# Tuning a minibinder against an AFP-like domain-containing protein

The target is an AFP-like domain-containing protein from Betaproteobacteria, and the sequence used may be just one of its domains.

Target sequence: MGLMRIGNRIVGEGRAALMFAEEGQANQGDAAVAMRMSQLAADCMADGIEFQFFLADDMYIRTDPGYDIYKSRELSATEIRDIISHAQACGLLCQVAGLSPAIIELCAEAGADVFCVNATDLTNPKIIDAVTSTGKPFWLATLMGTMDEIDWAVNHALGRGCSNVGLLHGQHVMSSDTTRGVPPELLQLDCIELFKRRYGLVTGFVDHTATRFVPALAVAKGAALITKHLAPDQDWRGPDWVVCLDPEGWKESKWMLDYASASSGASKEISQMEFKDRSVHRRGLFTRHALPAGHVLEPADLVALRPGKGGVDPKMLSEMVGRSLGRPLDAQHQIQWDDLAQR

The starting design is a helical minibinder of 91 residues: MSAELERRLQELYEKLKELSPSDVNPFRIAAADVVEASSPEDLRAAYDALKAAADAADDSGEGRDIKRFYIQFLSTIFETLGEQRFYDILG

Backbone model:
Amino acid sequence: MGLMRIGNRIVGEGRAALMFAEEGQANQGDAAVAMRMSQLAADCMADGIEFQFFLADDMYIRTDPGYDIYKSRELSATEIRDIISHAQACGLLCQVAGLSPAIIELCAEAGADVFCVNATDLTNPKIIDAVTSTGKPFWLATLMGTMDEIDWAVNHALGRGCSNVGLLHGQHVMSSDTTRGVPPELLQLDCIELFKRRYGLVTGFVDHTATRFVPALAVAKGAALITKHLAPDQDWRGPDWVVCLDPEGWKESKWMLDYASASSGASKEISQMEFKDRSVHRRGLFTRHALPAGHVLEPADLVALRPGKGGVDPKMLSEMVGRSLGRPLDAQHQIQWDDLAQR
Amino acid sequence: MSAELERRLQELYEKLKELSPSDVNPFRIAAADVVEASSPEDLRAAYDALKAAADAADDSGEGRDIKRFYIQFLSTIFETLGEQRFYDILG
């Protein structure tokens, strides 16, 4: 299982999972809003924040109505640099979903910590090549992707000689009515483990549910990074509001994620907290009644009682039956190995 | 058109009327048609007229206001309908 360095953090097997606030396009072209969202994410205990930066001419034909929306939301090179620097000054790792090659280069030079090849660009070699040329770590977002498309994207990125790539599982399902985000039957969280086994890559999850707890479930399934939309309040109706959590919900979700991350592992060892209880509560084998020297032990002669203090463990009962005593024993005496006669 | 979209577009239209003194202005006429659209086809036609009027506006103070309102109308439709419904109608 791989590890990936993102700024001063390492993610992957055996490491704490990260949770990034998805700002996305919540700023709507206003740098001051982007900076307020970074401070809000930091106040919610986010590990990082993700922005989408772009040039509309690189994304849309001019006659598409999306062009005018994205054009109106463009940020200048100076604004982008200031947003990245401010997010980092807030203590956040800065992730950029760059939707234009020139913007990706700008953000790398400005010090972005990690890139995301947005799901809309999963099969776009121009975006993948721009990201790999930065030398920065990056995610390939697989939302809306087929296994063949993911295979292609991974092979293309690796063919560029990069080793700092991971995958993001997730779904692009949004709704604007009373239905909020991805329903549970579409989540397919076991794809996280599938991708790790198939590609050997660190895998995260893009959470488009409106729940507080799915980030923790994804971490329990092995996700190294979660991205989740943040809104400034529950009445906000900006981009992607349907799947946003307000600050209270986002902060609780982060707490749940951290709980899941801390509870990982498969070491079955006695904890220091348990050790005292073991010595008080575990049983030993004791005589049920007084027994003379030379007596041949039968099952009815023995009883498991607390505390067991270094004598014969009850699991050895069948080894004790049939053995002779080398000395007399009182009732409720804990059997010791040296109580037995020589074979 | 949902009641929420209609309400938001009406609010924008009232603000537009406060800033534009002429009720024969092509942008204001198209904006009224956007608010009153009752079918996807009506909304598409009204949107096309709205965009054409915004594209024709100059860089004067009034022309900049028209272009700003065009973005506000478009963004309101986009965020209220959601991307799929927006493209089903206007894409």

The site combines a short target helix, bearing Asp68, Ile69, Ser72 and Arg73, with nearby loops that include Asp64, Pro65 and Pro239. At the start, binder Lys51 and Glu79 form salt bridges with Asp68 and Arg73, respectively. Binder Tyr70 and Tyr87 add hydrogen bonds, while Ile71, Leu74, Phe78 and Phe86 supply nonpolar packing.

All structures and binding outcomes here are computed, not measured. Each variant is built on and compared with the best design so far, called the template.

## 1. I71R and F78V

With I71R and F78V in place, the binder is predicted to bind worse. In the template's helix 4, Ile71 rests against target Asp68 and Ser72, and Phe78 against Ile69. The variant has no reliable pose, so the added charge cannot be separated from the lost bulk.

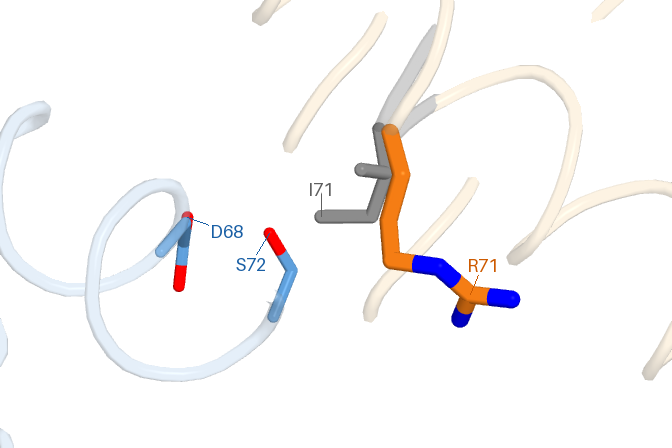
I71R beside target Asp68 and Ser72, overlaid on the template's pose, with the old side chain gray, the new one orange and target residues blue. Here and below, any dashes link polar atoms that lie close in one sampled model; some don't hold up in repeat predictions, and the text doesn't count them.

## 2. R8D and E79V

With R8D and E79V, the modelled association deteriorates. Binder Arg8, in helix 1, only grazes target Arg237, whereas Glu79, in helix 4, pairs with Arg73 and lies against Pro239. Valine cannot form that salt bridge, a possible reason why no convincing complex emerges.

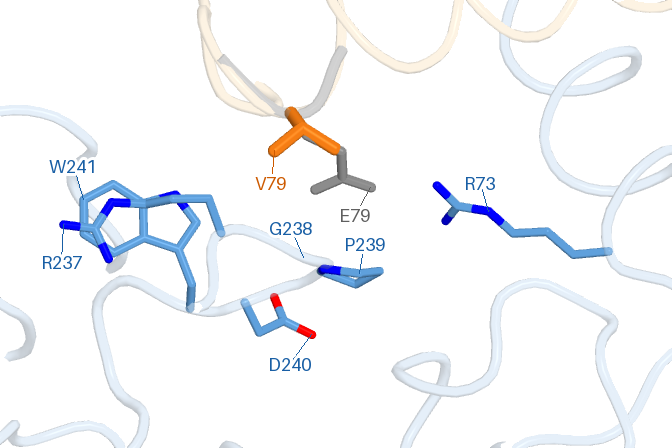
E79V overlaid on the template's pose, near target Arg73 and the Arg237–Trp241 loop.

## 3. E79R and L81Y

The variant carrying E79R and L81Y underperforms the template in predicted binding. Its placement is uncertain, but a positive charge replacing the partner of target Arg73 would invite repulsion. Binder Leu81 only brushes target Ser176, and the tyrosine's effect is unknown.

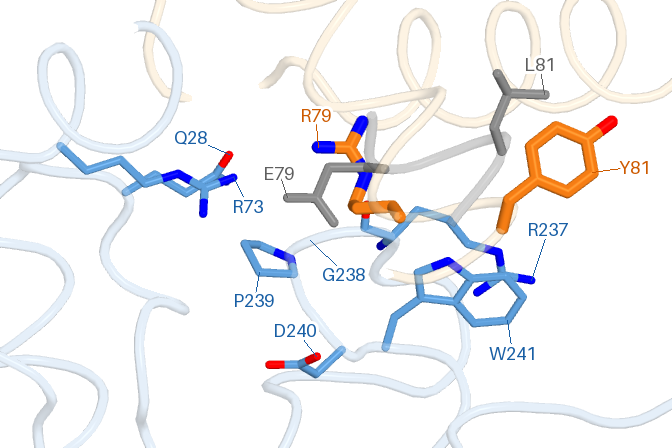
E79R and L81Y with target Gln28, Arg73 and the Arg237–Trp241 loop.

## 4. E83D and F86I

Together, E83D and F86I are expected to hinder binding. Both lie in helix 5, where Glu83 hardly reaches target His172 but Phe86 covers Pro65 and Ile69. No dependable pose results, perhaps because isoleucine lacks the ring's broad face.

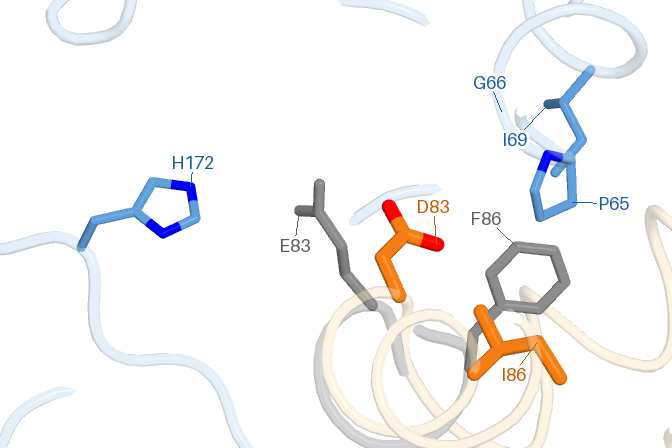
F86I and E83D overlaid on the template's pose, near target Pro65, Ile69 and His172.

## 5. E79D

Predicted affinity for the E79D variant goes up. Aspartate keeps the salt bridge to target Arg73 and the contact with Pro239. It adds a hydrogen bond to Gln28, packing on Gly238 and a bond from its own backbone to Trp241. Binder Arg8 also bonds to the backbone of target Arg237. The same charge on a shorter side chain apparently lets this loop fit more snugly. E79D enters the template.

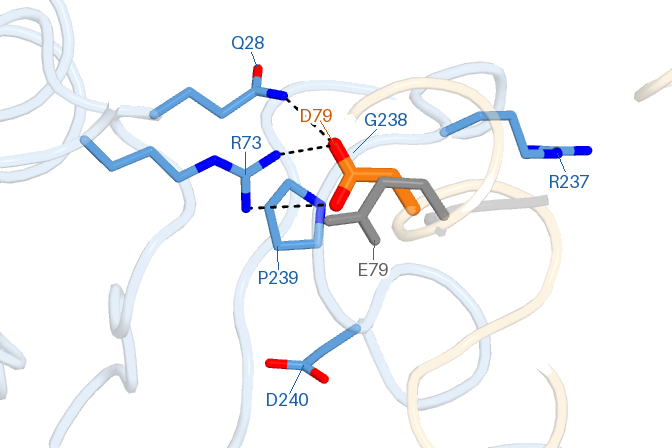
E79D with target Gln28, Arg73 and the Arg237–Asp240 loop.

## 6. S22H and F78L

With S22H and F78L in place, the binder is predicted to bind less well. Binder position 22, in a loop, has no lasting target contact either way, and Leu78 meets target Ile69 as phenylalanine does. Binder Asp79 loses its bond to target Gln28, but which change causes this is unclear.

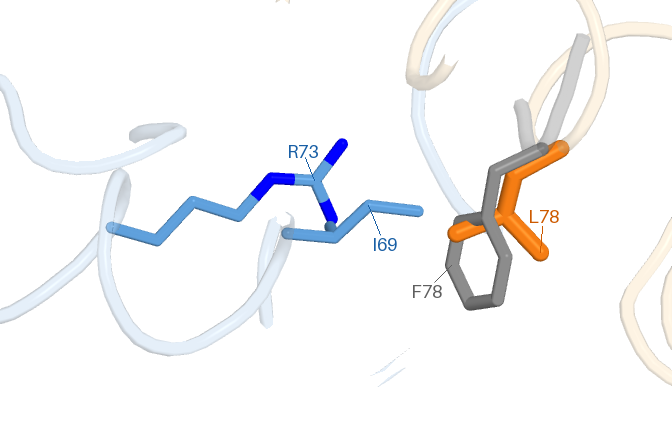
F78L beside target Ile69 and Arg73.

## 7. K51H and Q84L

With K51H and Q84L, the computed association weakens. In helix 3, the shorter, mostly neutral histidine gives up lysine's salt bridge to target Asp68. In helix 5, leucine cannot reproduce glutamine's hydrogen bond to the backbone of target His172. Either loss could account for the decline.

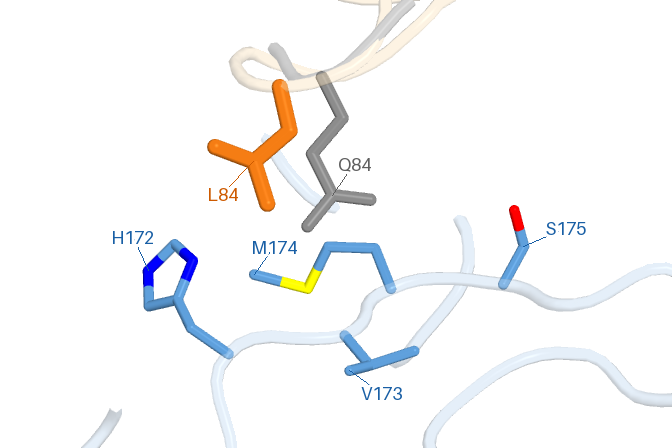
Q84L beside the target's His172–Ser175 segment.

## 8. F78M and F86M

The binder carrying F78M and F86M falls behind the template in predicted binding. Both phenylalanines lean on target Ile69, and Phe86 also on Pro65. Methionine is nonpolar but flexible, so it may cover this patch less firmly, though no trustworthy pose is available to check.

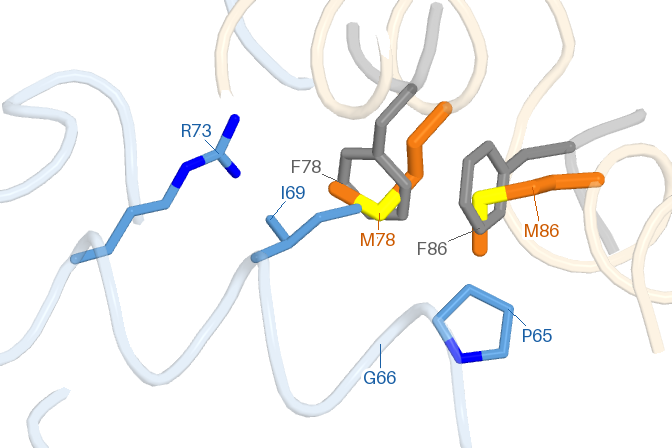
F86M and F78M with target Pro65, Gly66, Ile69 and Arg73.

## 9. R8K and Y87H

The pair R8K and Y87H is predicted to be roughly binding-neutral. Lys8 loses arginine's bond to the backbone of target Arg237, and His87, in helix 5, loses tyrosine's bonds to Asp64 and the Gly66 backbone. Binder Ile71 and Asp79 also shed contacts, while Glu83 gains a hydrogen bond to target Tyr60. That gain may compensate, but hardly explains the even result. The template stays unchanged.

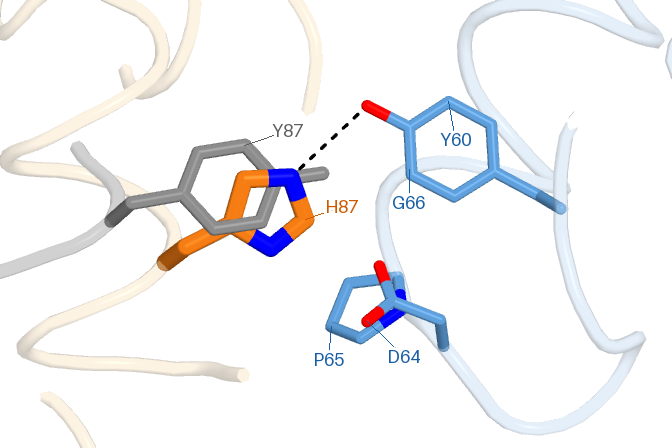
Y87H with target Tyr60, Asp64, Pro65 and Gly66.

## 10. E6Q and L74A

Predicted affinity rises with E6Q and L74A. Binder position 6, in helix 1, makes no sustained target contact, and Ala74, in helix 4, still touches target Ile69. A smaller side chain may ease the helix's approach, but the contacts do not show which change helps. Both are carried forward.

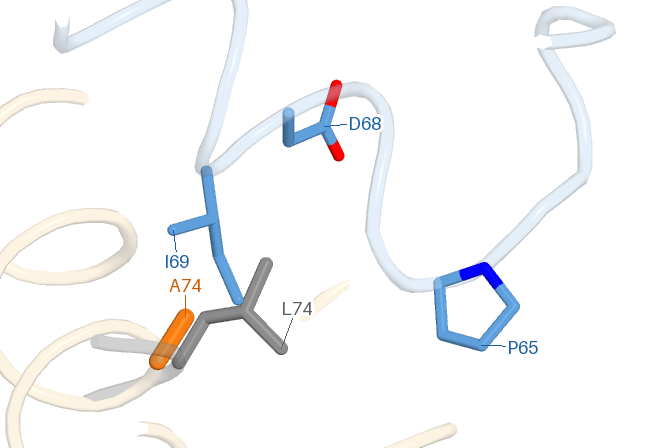
L74A with target Pro65, Asp68 and Ile69.

## 11. F86H

With F86H in place, the binder is predicted to bind far worse. Histidine keeps a ring where phenylalanine covers target Pro65 and Ile69, yet the complex no longer settles into a credible pose. Alongside the isoleucine and methionine variants, this lone change suggests that the patch needs a ring both large and nonpolar.

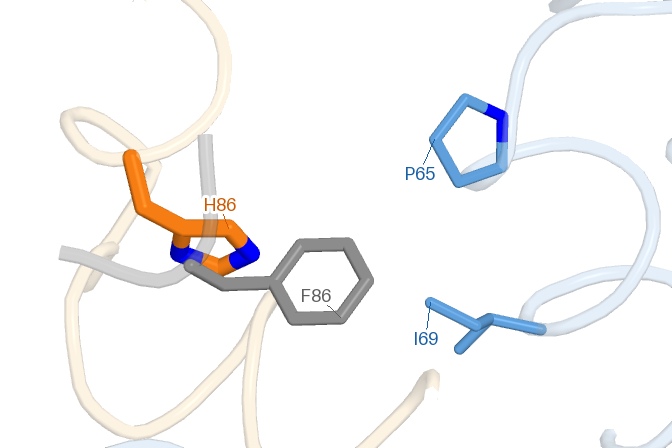
F86H beside target Pro65 and Ile69.

## 12. D79M and Q84T

With D79M and Q84T, the modelled association deteriorates sharply, leaving no reliable pose. Methionine cannot replace aspartate's salt bridge to target Arg73 or its hydrogen bond to Gln28. Threonine may be too short to reach the backbone of target His172. Either or both could matter.

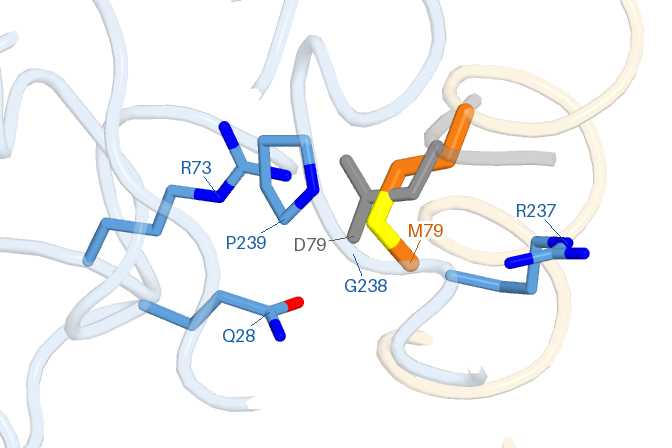
D79M with target Gln28, Arg73 and the Arg237–Pro239 loop.

## 13. F69H

The F69H variant far outperforms the template in predicted binding. Binder position 69, in helix 4, has no persistent target contact before or after, but the pose shifts. In helix 2, Asn25 now packs on target Trp236 and bonds to the Arg237 backbone, and binder Arg28 bonds to target Gln28.

Meanwhile, binder Arg8 stops packing on Arg237, Ala74 leaves target Ile69, and Asp79 loses its bond to Gln28. The benefit seems indirect, arising from helix 2's new grip, though the contacts do not reveal why histidine moves the binder. F69H joins the template.

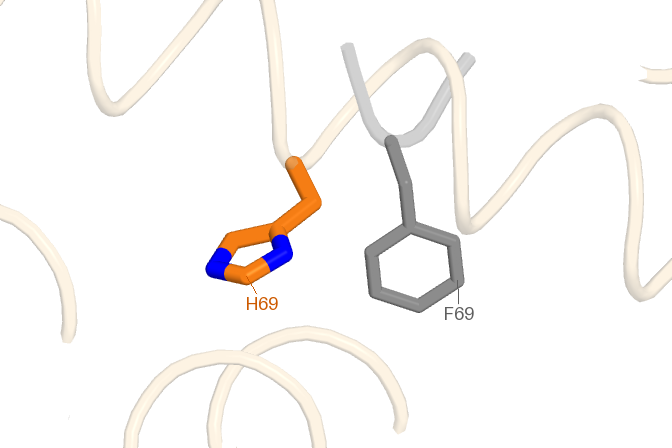
F69H, with no target residue near enough to draw.

## 14. S75W and D79N

Combined, S75W and D79N are expected to hinder binding severely. In helix 4, Ser75 only skims target Ile69 and Arg73. Tryptophan presses on both, plus Gln28 and Ser72, and hydrogen-bonds to Ser72. However, neutral Asn79 lacks the Arg73 salt bridge, and binder Asn25 loses its hold on target Trp236 and Arg237. Crowding, lost charge or both may outweigh the new contacts.

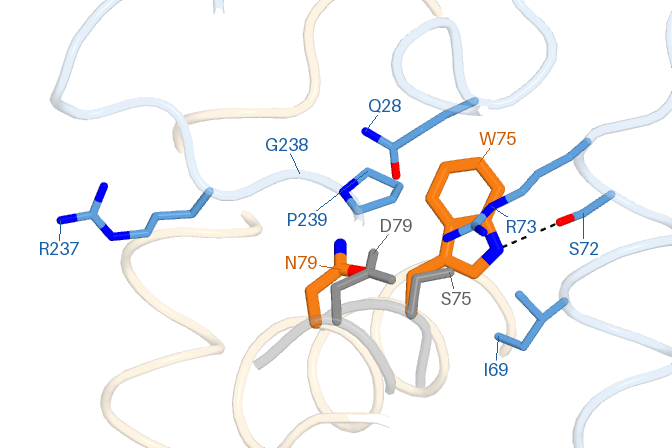
D79N and S75W with target Gln28, Ile69, Ser72, Arg73 and the Arg237–Pro239 loop.

## 15. T76S and F78L

Predicted affinity goes up with T76S and F78L. In helix 4, position 76 stays clear of the target, while Leu78 keeps the contact with target Ile69. Binder Ala74 returns to Ile69, and Tyr87 loses its bond to the Gly66 backbone.

F78L also appears in the less favorable variant 6, with another partner and template. Its effect may depend on context, or T76S may supply the gain. Both changes are kept.

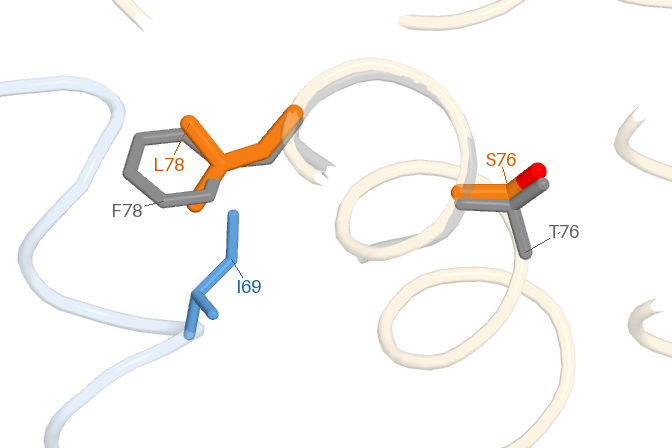
F78L and T76S with target Ile69.

## 16. D79A and R85Q

With D79A and R85Q in place, the binder is predicted to bind worse. Ala79 loses the salt bridge to target Arg73 and only grazes the Arg237–Val242 loop. In helix 5, Gln85 forfeits arginine's salt bridge to target Asp177. Binder Arg28 loses its bond to the Arg237 backbone, and new contacts from Arg28, Ile29 and Ser75 apparently cannot offset these losses.

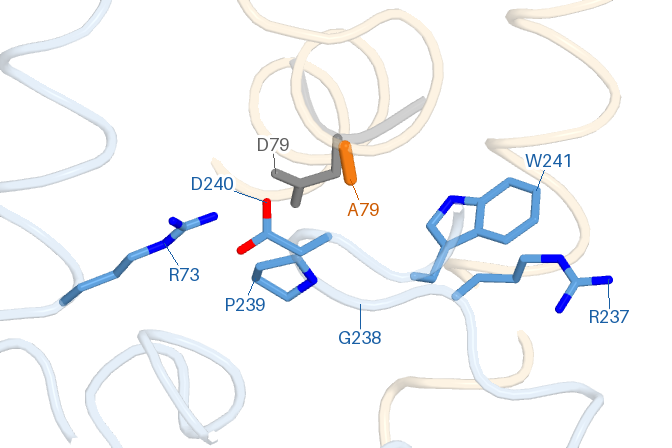
D79A with target Arg73 and the Arg237–Trp241 loop.

## 17. S75Q

With S75Q, the computed association deteriorates greatly. Glutamine reaches further than serine, packing on target Ile69 and Arg73 and hydrogen-bonding to Ser72 and Arg73. Binder Ile29 gains contact with target Arg237, but Asn25 loses its bond to the Asp235 backbone. As with tryptophan, a larger residue here may disturb helix 2's fit, so more local contacts need not mean better predicted binding.

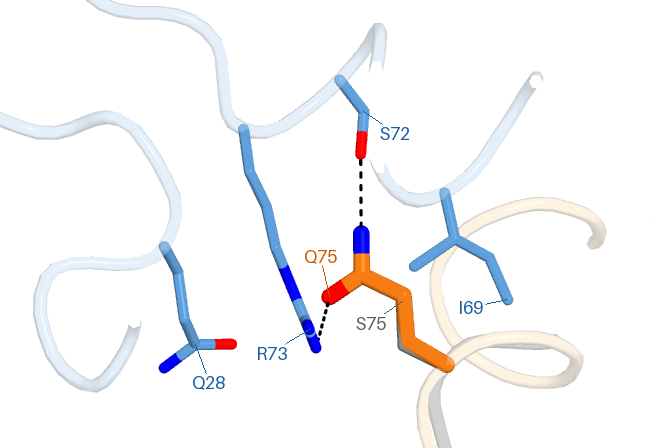
S75Q with target Gln28, Ile69, Ser72 and Arg73.

## What the predictions favor

The best design is variant 15, which carries E6Q, F69H, L74A, T76S, F78L and E79D. Its interface is confidently modelled, and it is predicted to bind far better than the start.

Final sequence: MSAELQRRLQELYEKLKELSPSDVNPFRIAAADVVEASSPEDLRAAYDALKAAADAADDSGEGRDIKRHYIQFASSILDTLGEQRFYDILG

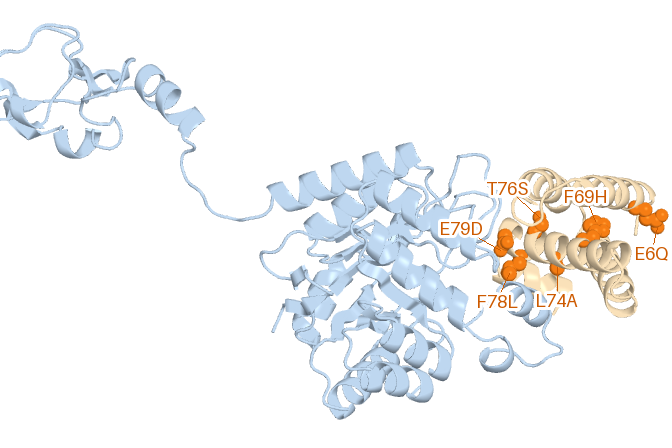
The final complex, with the target pale blue, the binder pale orange and side chains that differ from the start as orange spheres.

The predictions favor a short acidic residue at binder position 79, facing target Arg73 and the Gly238–Trp241 loop. Over target Pro65 and Ile69, they favor phenylalanine at binder position 86, with smaller nonpolar residues accepted at 74 and 78. Histidine at binder position 69 goes with a pose in which Asn25 and Arg28 bond to the backbone of the target's Asp235–Arg237 segment.

The target's acidic residues find complementary partners: binder Lys51 and Tyr70 at Asp68, Arg85 at Asp177, and Tyr87 at Asp64. None is tested alone, and Tyr87 appears replaceable.

The predictions argue against removing or reversing the charge at binder position 79, although those variants all carry a second change. Single changes give firmer warnings: avoid a polar ring at 86, and avoid enlarging Ser75, even when a bigger side chain offers extra hydrogen bonds.